# Mutating an antibody Fv against GroES

The target is the co-chaperone GroES from *Acidaminococcus intestini*: MMKIKAPVNTVIVEPITETERGGIFLPGMSEDHQRARVVAVGDRVTRTGAHVPSELREDDIVVHTTFVGQPFTMDGRELLSLPYHYILGVEDA

The starting Fv, numbered sequentially along each chain: VH: QVQLQESGPGLVKPSQTLSLTCSFSGFESSISSIAFGWIRQPSGKGLEWLAYILPYDSTAYNPSLKSRLTISKDTSKNQVSLKITSVTAADTAVYFCARIIKRFFRYWGQGTLVTVSS VL: DIQMTQSTSSLSASVGDRVTITCRASQRIGFYLAWYQQKPGKAVKLLIYYRNKLHSGVPSRFSGSGSGTDYTLTISSLQQEDFATYFCQQAYQPPTTFGQGTKLEIK

Predicted structure:
Amino acid sequence: MMKIKAPVNTVIVEPITETERGGIFLPGMSEDHQRARVVAVGDRVTRTGAHVPSELREDDIVVHTTFVGQPFTMDGRELLSLPYHYILGVEDA
Amino acid sequence: QVQLQESGPGLVKPSQTLSLTCSFSGFESSISSIAFGWIRQPSGKGLEWLAYILPYDSTAYNPSLKSRLTISKDTSKNQVSLKITSVTAADTAVYFCARIIKRFFRYWGQGTLVTVSS
Amino acid sequence: DIQMTQSTSSLSASVGDRVTITCRASQRIGFYLAWYQQKPGKAVKLLIYYRNKLHSGVPSRFSGSGSGTDYTLTISSLQQEDFATYFCQQAYQPPTTFGQGTKLEIK
């Protein structure tokens, strides 16, 4: 089983590739946004340099802006390394 | 419905700056959260990506032209612009703007022909 | 830069045929691949994104597949309106690049 640590101010996600036909857009969400599952969460670093835990959790569904983040592959999974500031919100379960 | 329309000069002389504008309809508010790109196609040839502009003004340019290209948004006018400096005959093409969704060009304009000729 | 190669520049077919168009990437691009349709005088249309996801409003006779570096667009039963030029595109990393195009013509 793969284990990944995310750098500070970074979230590793797995893009959700379901089409509009396979899902319903959430209230207030446009098709310009992308859904992804959180795989790993890095600590946030404050303006003063302090490390604080992120409020995000593994398996959360986040919504982020399009065409951002660095793609990579690990153990056959298509993953994306995202800076925190591209995350627009967290979808409730 | 989202619609995109390119506007350009039609004819440009060599060494001048080519300026293109893409106008949108179907939006009531800021385009700041929306990604856009420019693609061109010389007559009878393939598609060449030129630039994109992402939310929060993050930009990327095709390295083959990058020193000559500038992409910008004007959110007050719902417009995206592209400038190409020091044009030559090799810049003659149909120019398309497109809205980027999930890293792909989902909505394209009809294209505008720009001819570079003396 | 990632080069996308469509080895067939022109393909002749008849209405009703099953048609396969291929595209090869110069390195692994995973599912960051799209297919586009272009007709003269018309806006380019997205057909397939994320390798095999059908874009909204695209007829189900279109499908995409592939893995590693080899990708295909398939039209299961060719219709009159499908005669066009088809391009693949990688969106794995900038510069995003397109194949040279495959023109599908009436036999």

Every structure and every effect on binding described here is predicted by computer rather than measured.

## Step 1: heavy-chain Y52F

Against the target, Y52F makes for an essentially unchanged binder in the prediction. Either ring at this CDR-H2 position rests against target F67, which suggests that the tyrosine hydroxyl adds little. The starting design remains the parent sequence, on which the next step builds.

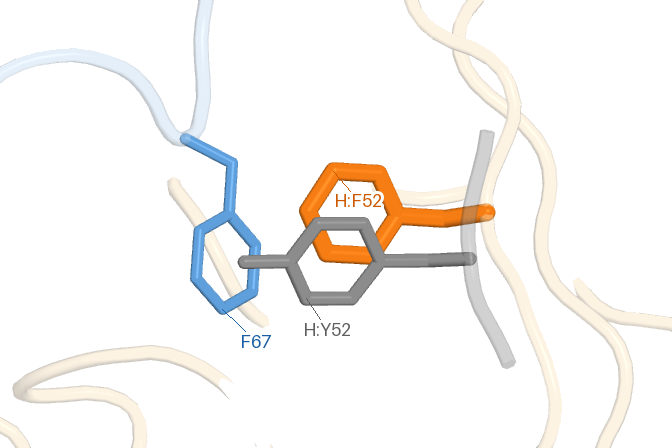
Heavy-chain Y52F beside target F67, with the old side chain gray, the new one orange and the target blue. Dashes in these pictures mark polar contacts in a single prediction; only those that persist from model to model count as bonds in the text.

## Step 2: heavy-chain A35E and Y56E, light-chain K53N

Following these mutations, the target is expected to be bound far worse than by the parent sequence. Beforehand, light-chain K53 lies against target T17 and T19, while heavy-chain A35 and Y56 only graze the target. The variant cannot be placed reliably, so the cause is unclear, and it is dropped.

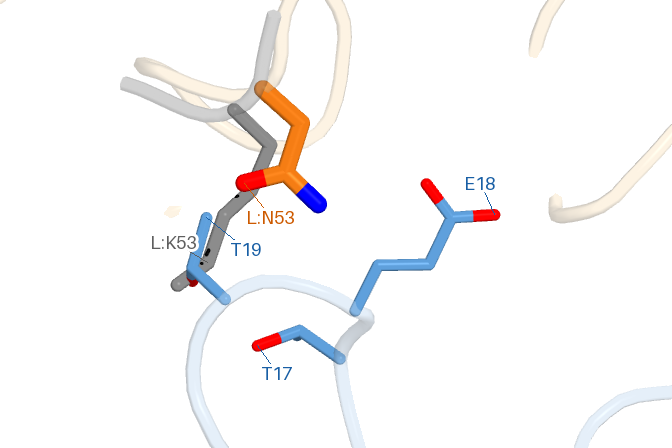
Light-chain K53N with target T17, E18 and T19.

## Step 3: heavy-chain K102G

Modelled binding after K102G is better than that of the parent sequence. The CDR-H3 lysine leans on target Q34 and hydrogen-bonds through its backbone to target T66. Glycine keeps that bond and adds a backbone-to-backbone one with target F67, perhaps because its flexibility lets the loop settle closer. Light-chain T96 also gains contact with F67. K102G is carried forward.

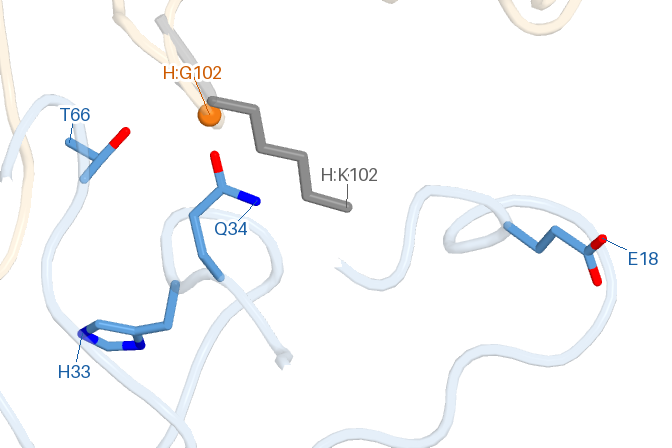
Heavy-chain K102G with target H33, Q34 and T66.

## Step 4: light-chain Y50D

Predicted affinity for the Y50D variant goes down sharply. This CDR-L2 tyrosine covers target T17 and hydrogen-bonds to target Q34. The variant has no dependable bound structure, but a short, charged aspartate probably cannot do both jobs. Tyrosine stays.

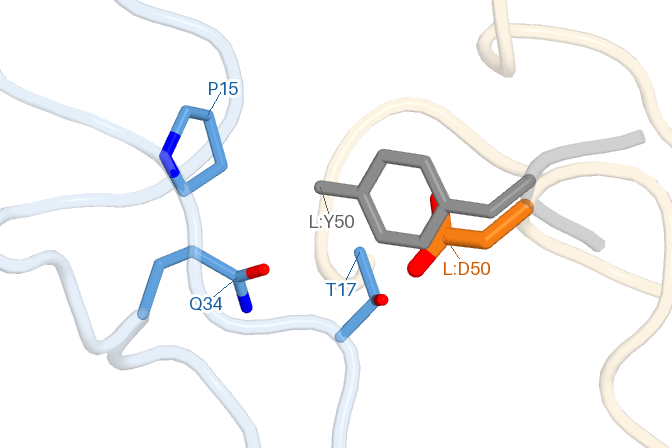
Light-chain Y50D with target P15, T17 and Q34.

## Step 5: heavy-chain S33W, A35E, A60N and I101V

Where these mutations are made, computed affinity climbs. In CDR-H1, S33 only brushes target H33, whereas the bulky tryptophan reaches the hydrophobic target residues M29 and L88. E35 extends further than alanine, meeting target T65 and T66 and hydrogen-bonding to the T66 backbone.

In CDR-H3, V101 keeps isoleucine's contact with target D32 but not E31, while position 60 makes no steady contact either way. The larger CDR-H1 side chains are a plausible source of the gain, though no mutation is tested alone. All four join the parent sequence.

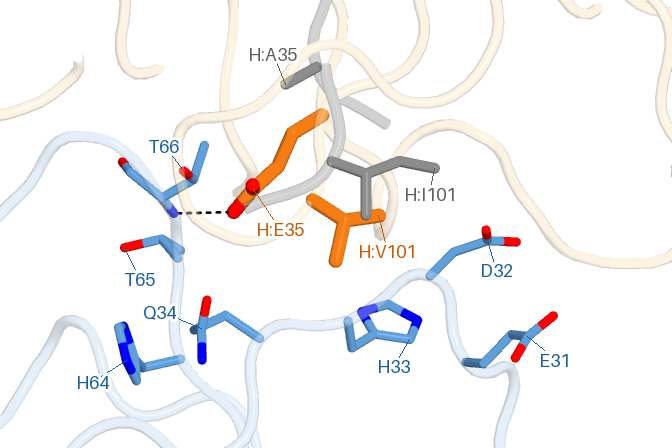
Heavy-chain I101V and A35E with target E31, D32, T65 and T66.

## Step 6: heavy-chain W33Y, Y52F and V101H, light-chain Q89V

Against the target, this set makes for a far worse predicted binder. Heavy-chain Y33 loses tryptophan's contacts with target M29 and L88. Heavy-chain H101 adds hydrogen bonds to the target backbone at E31 and H33, but its neighbors R99 and I100 lose packing against target D32 and T66. Heavy-chain F52 still meets target F67, from which light-chain V89 withdraws. The new bonds apparently do not repay the lost packing, and the set is discarded.

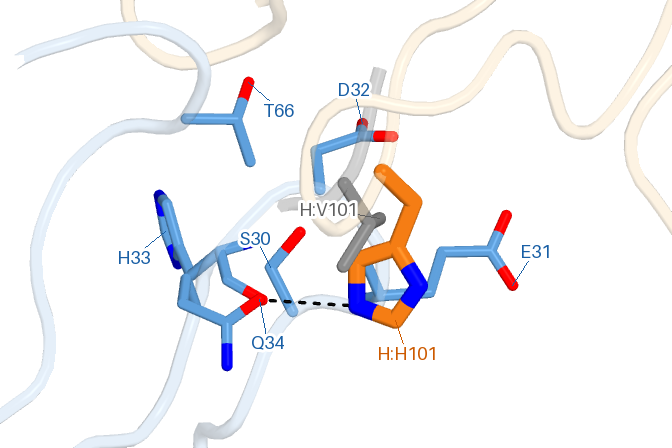
Heavy-chain V101H with target E31, D32 and H33.

## Step 7: heavy-chain E28S

Following E28S, the target is predicted to be bound about as well as by the parent sequence. Neither residue at this CDR-H1 position steadily touches the target. Hydrogen bonds appear elsewhere, including one from heavy-chain S29 to target D32, without evident benefit. E28 is retained.

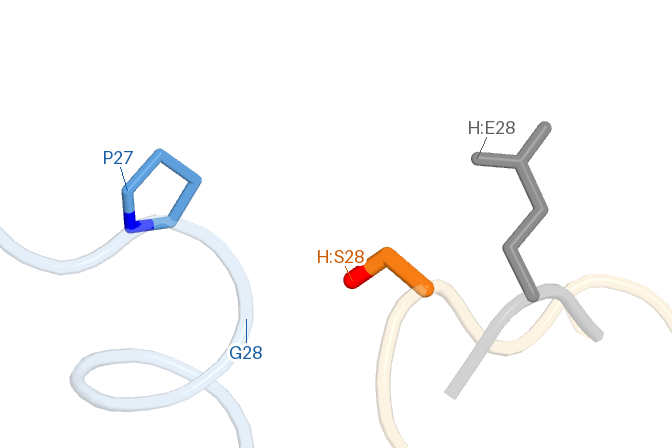
Heavy-chain E28S with target P27 and G28, the old binder laid onto the new pose.

## Step 8: heavy-chain Y52N, P55A and S58E

Computed binding after these CDR-H2 mutations is better than that of the parent sequence. S58 has no steady partner, but the longer glutamate lies against target Y86 and hydrogen-bonds to it. A55 preserves proline's contacts with target T65 and L88. N52 largely lets go of target F67, while heavy-chain L54 gains contact with target F67 and T65. The new bond and a resettled loop may both help, and all three mutations are kept.

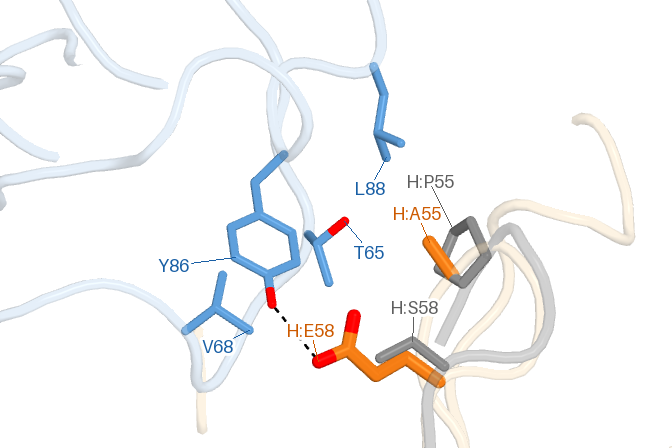
Heavy-chain P55A and S58E with target T65, Y86 and L88.

## Step 9: heavy-chain V101K, light-chain K53L, Y92M and T96M

Predicted affinity for this variant falls steeply. In the parent sequence, heavy-chain V101 now nestles against target E31, D32 and H33, and light-chain K53, Y92 and T96 meet target T17, P71 and F67, respectively. Lysine beside two acids looks attractive, yet the variant yields no trustworthy complex, so its contacts cannot explain the loss. It is set aside.

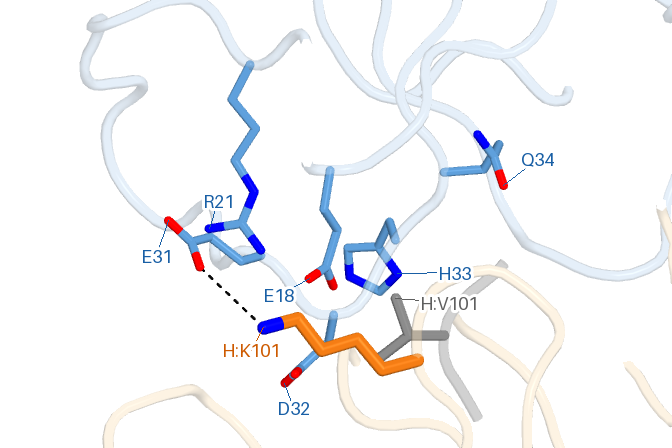
Heavy-chain V101K with target E31, D32 and H33.

## Step 10: heavy-chain N52S

Where N52S is made, modelled affinity slips. Asparagine just brushes target F67, and the shorter serine makes no steady contact. That faint touch may matter, or asparagine may support the shape of CDR-H2, but the contacts leave this open. N52 stays.

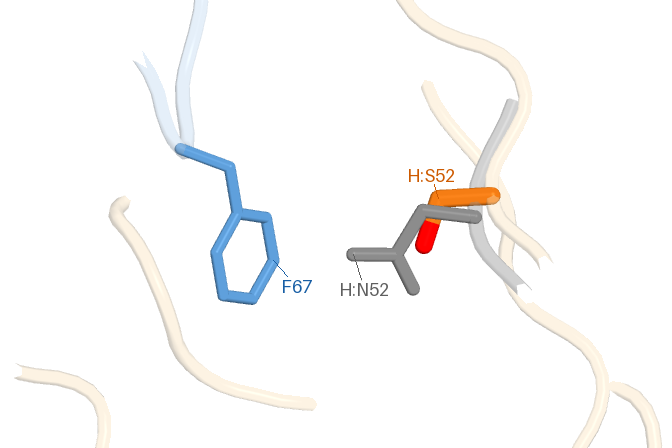
Heavy-chain N52S with target F67.

## Step 11: light-chain G30D

Against the target, G30D is predicted to make for a far worse binder. The CDR-L1 glycine sits just within reach of target E78. Aspartate gains a hydrogen bond to target T73 but puts a negative charge beside E78, and repulsion probably outweighs the bond. Glycine is retained.

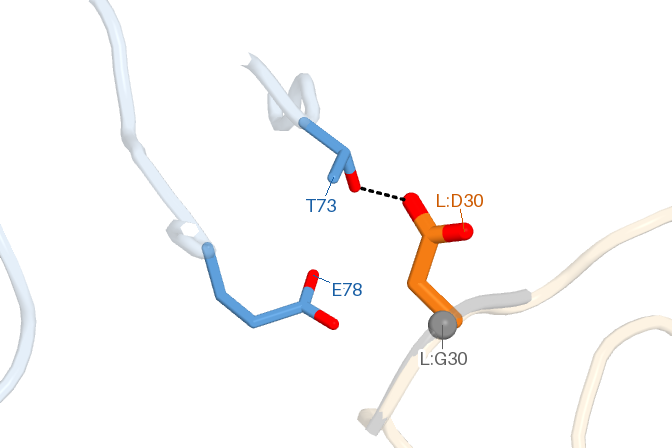
Light-chain G30D with target T73 and E78.

## Step 12: light-chain Y49F

Following Y49F, the target is expected to be bound about as well as by the parent sequence. This framework tyrosine only skims target T17 and T19, and phenylalanine still skims T17. The hydroxyl seems dispensable, but the mutation is not adopted.

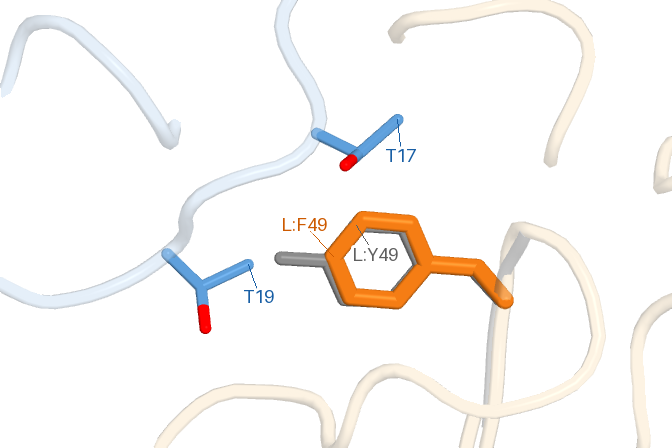
Light-chain Y49F with target T17 and T19.

## Step 13: heavy-chain S29G and N52Y, light-chain F31K

Predicted binding after these mutations is far worse than that of the parent sequence. Heavy-chain S29 hydrogen-bonds to target D32 and H33, and light-chain F31 spans target P15, T17 and E78. Losing the hydroxyl or the ring could be costly, and the restored tyrosine may no longer suit CDR-H2. The variant's placement is too uncertain to tell, and the parent sequence stands.

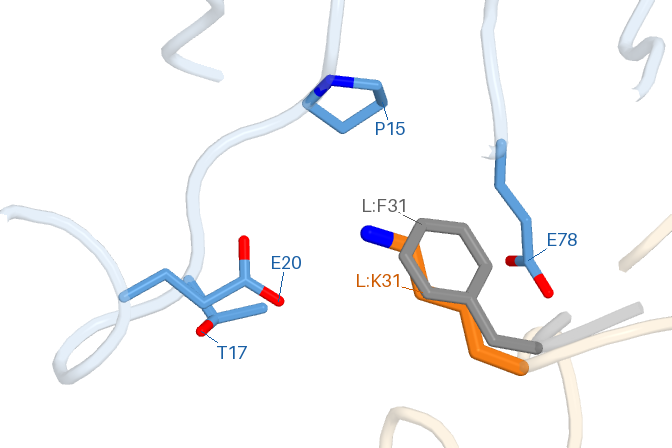
Light-chain F31K with target P15, T17, E20 and E78.

## Step 14: heavy-chain S29G, G102R and R106K, light-chain K53R

Predicted affinity for this variant goes down by a wide margin. Both arginines add polar contacts: heavy-chain R102 bonds to the target backbone at E31 and D32, and light-chain R53 bonds to target T17 and forms a salt bridge with E18. Heavy-chain K106 keeps the salt bridge to target E31.

However, heavy-chain G29 loses serine's hydrogen bonds, and CDR-H2 loses packing against target T65 and L88. Those losses seem to dominate, and none of the mutations is kept.

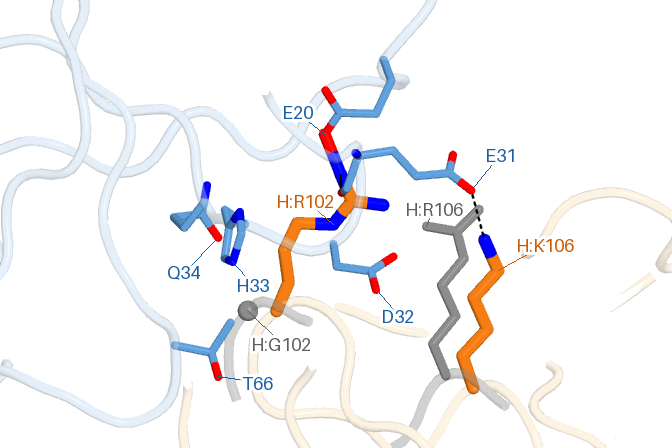
Heavy-chain G102R and R106K with target E31, D32 and Q34.

## Step 15: heavy-chain W33M, light-chain F31K, K53Q and T96M

Where these mutations are made, computed affinity plunges. They remove the ring of heavy-chain W33 from target H33 and L88, and that of light-chain F31 from the patch around target P15. They also replace light-chain partners of target T17 and F67. With no reliable complex to inspect, lost aromatic packing is only a possible cause. The variant is dropped.

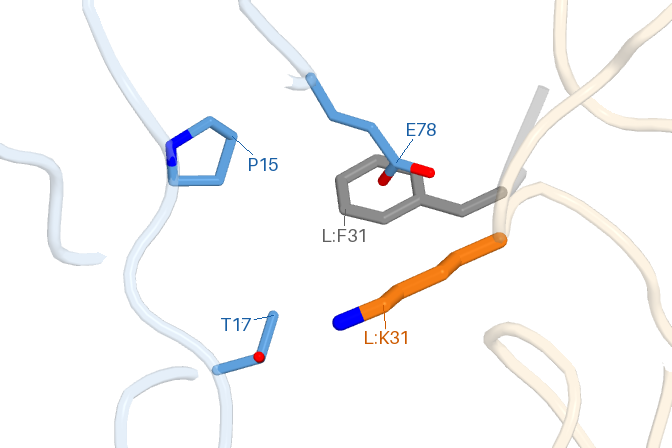
Light-chain F31K with target P15, T17 and E78.

## Step 16: heavy-chain W33L and R106K, light-chain F31M and K53N

Against the target, this combination makes for a far worse binder in the prediction. Heavy-chain L33 holds target L88 but loses H33, and heavy-chain K106 this time forms no salt bridge with target E31. Light-chain M31 keeps phenylalanine's partners, while N53 only grazes target T17 and E18. Heavy-chain E28 also comes close to the like-charged target D32. Several small penalties may add up, and the parent sequence is unchanged.

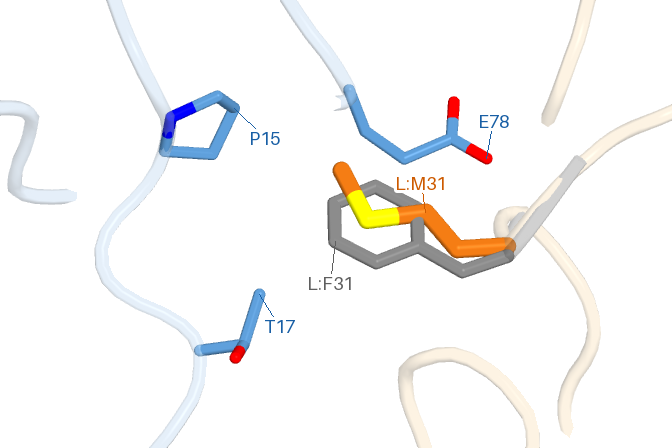
Light-chain F31M with target P15, T17 and E78.

## The final design

The best design comes from step 8 and is predicted to bind far better than the start, with moderate confidence in the modelled interface. It carries heavy-chain S33W, A35E, Y52N, P55A, S58E, A60N, I101V and K102G.

Its sequence is: VH: QVQLQESGPGLVKPSQTLSLTCSFSGFESSISWIEFGWIRQPSGKGLEWLANILAYDETNYNPSLKSRLTISKDTSKNQVSLKITSVTAADTAVYFCARIVGRFFRYWGQGTLVTVSS VL: DIQMTQSTSSLSASVGDRVTITCRASQRIGFYLAWYQQKPGKAVKLLIYYRNKLHSGVPSRFSGSGSGTDYTLTISSLQQEDFATYFCQQAYQPPTTFGQGTKLEIK

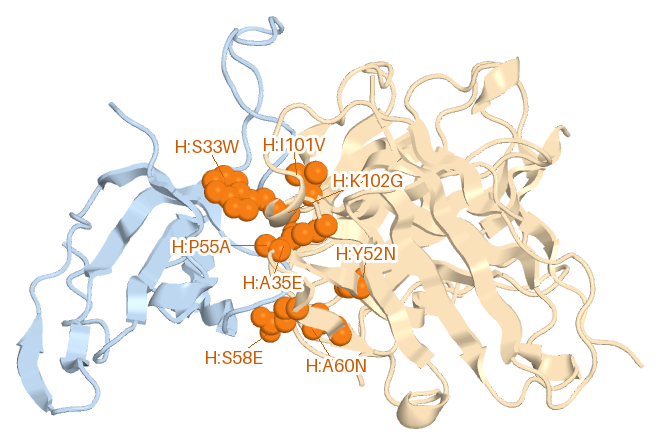
The final complex, with the target pale blue, the binder pale orange and side chains that differ from the start as orange spheres.

## What this target wants from a binder

The predictions favor a close fit to the target loop from T65 to G69. Heavy-chain E35 and R103 hydrogen-bond to it, while heavy-chain L54 and I100 and light-chain A91 and T96 surround target F67. Glycine at heavy-chain 102 is the one gain shown in isolation.

Around that core, the favored heavy chain offers a large aromatic at 33 for target L88, glutamate at 58 for target Y86, and compact V101, polar S29 and positive R99 and R106 for the target's acidic E31–H33 stretch. This evidence comes from contacts and grouped mutations, so it is less certain. On the light chain, the predictions favor tyrosine at 50 and probably a hydrophobic ring at 31, both against target T17.

They disfavor aspartate at light-chain 30 or 50 and serine in place of heavy-chain N52. They also disfavor extra hydrogen bonds that come at the price of lost packing or neighboring like charges.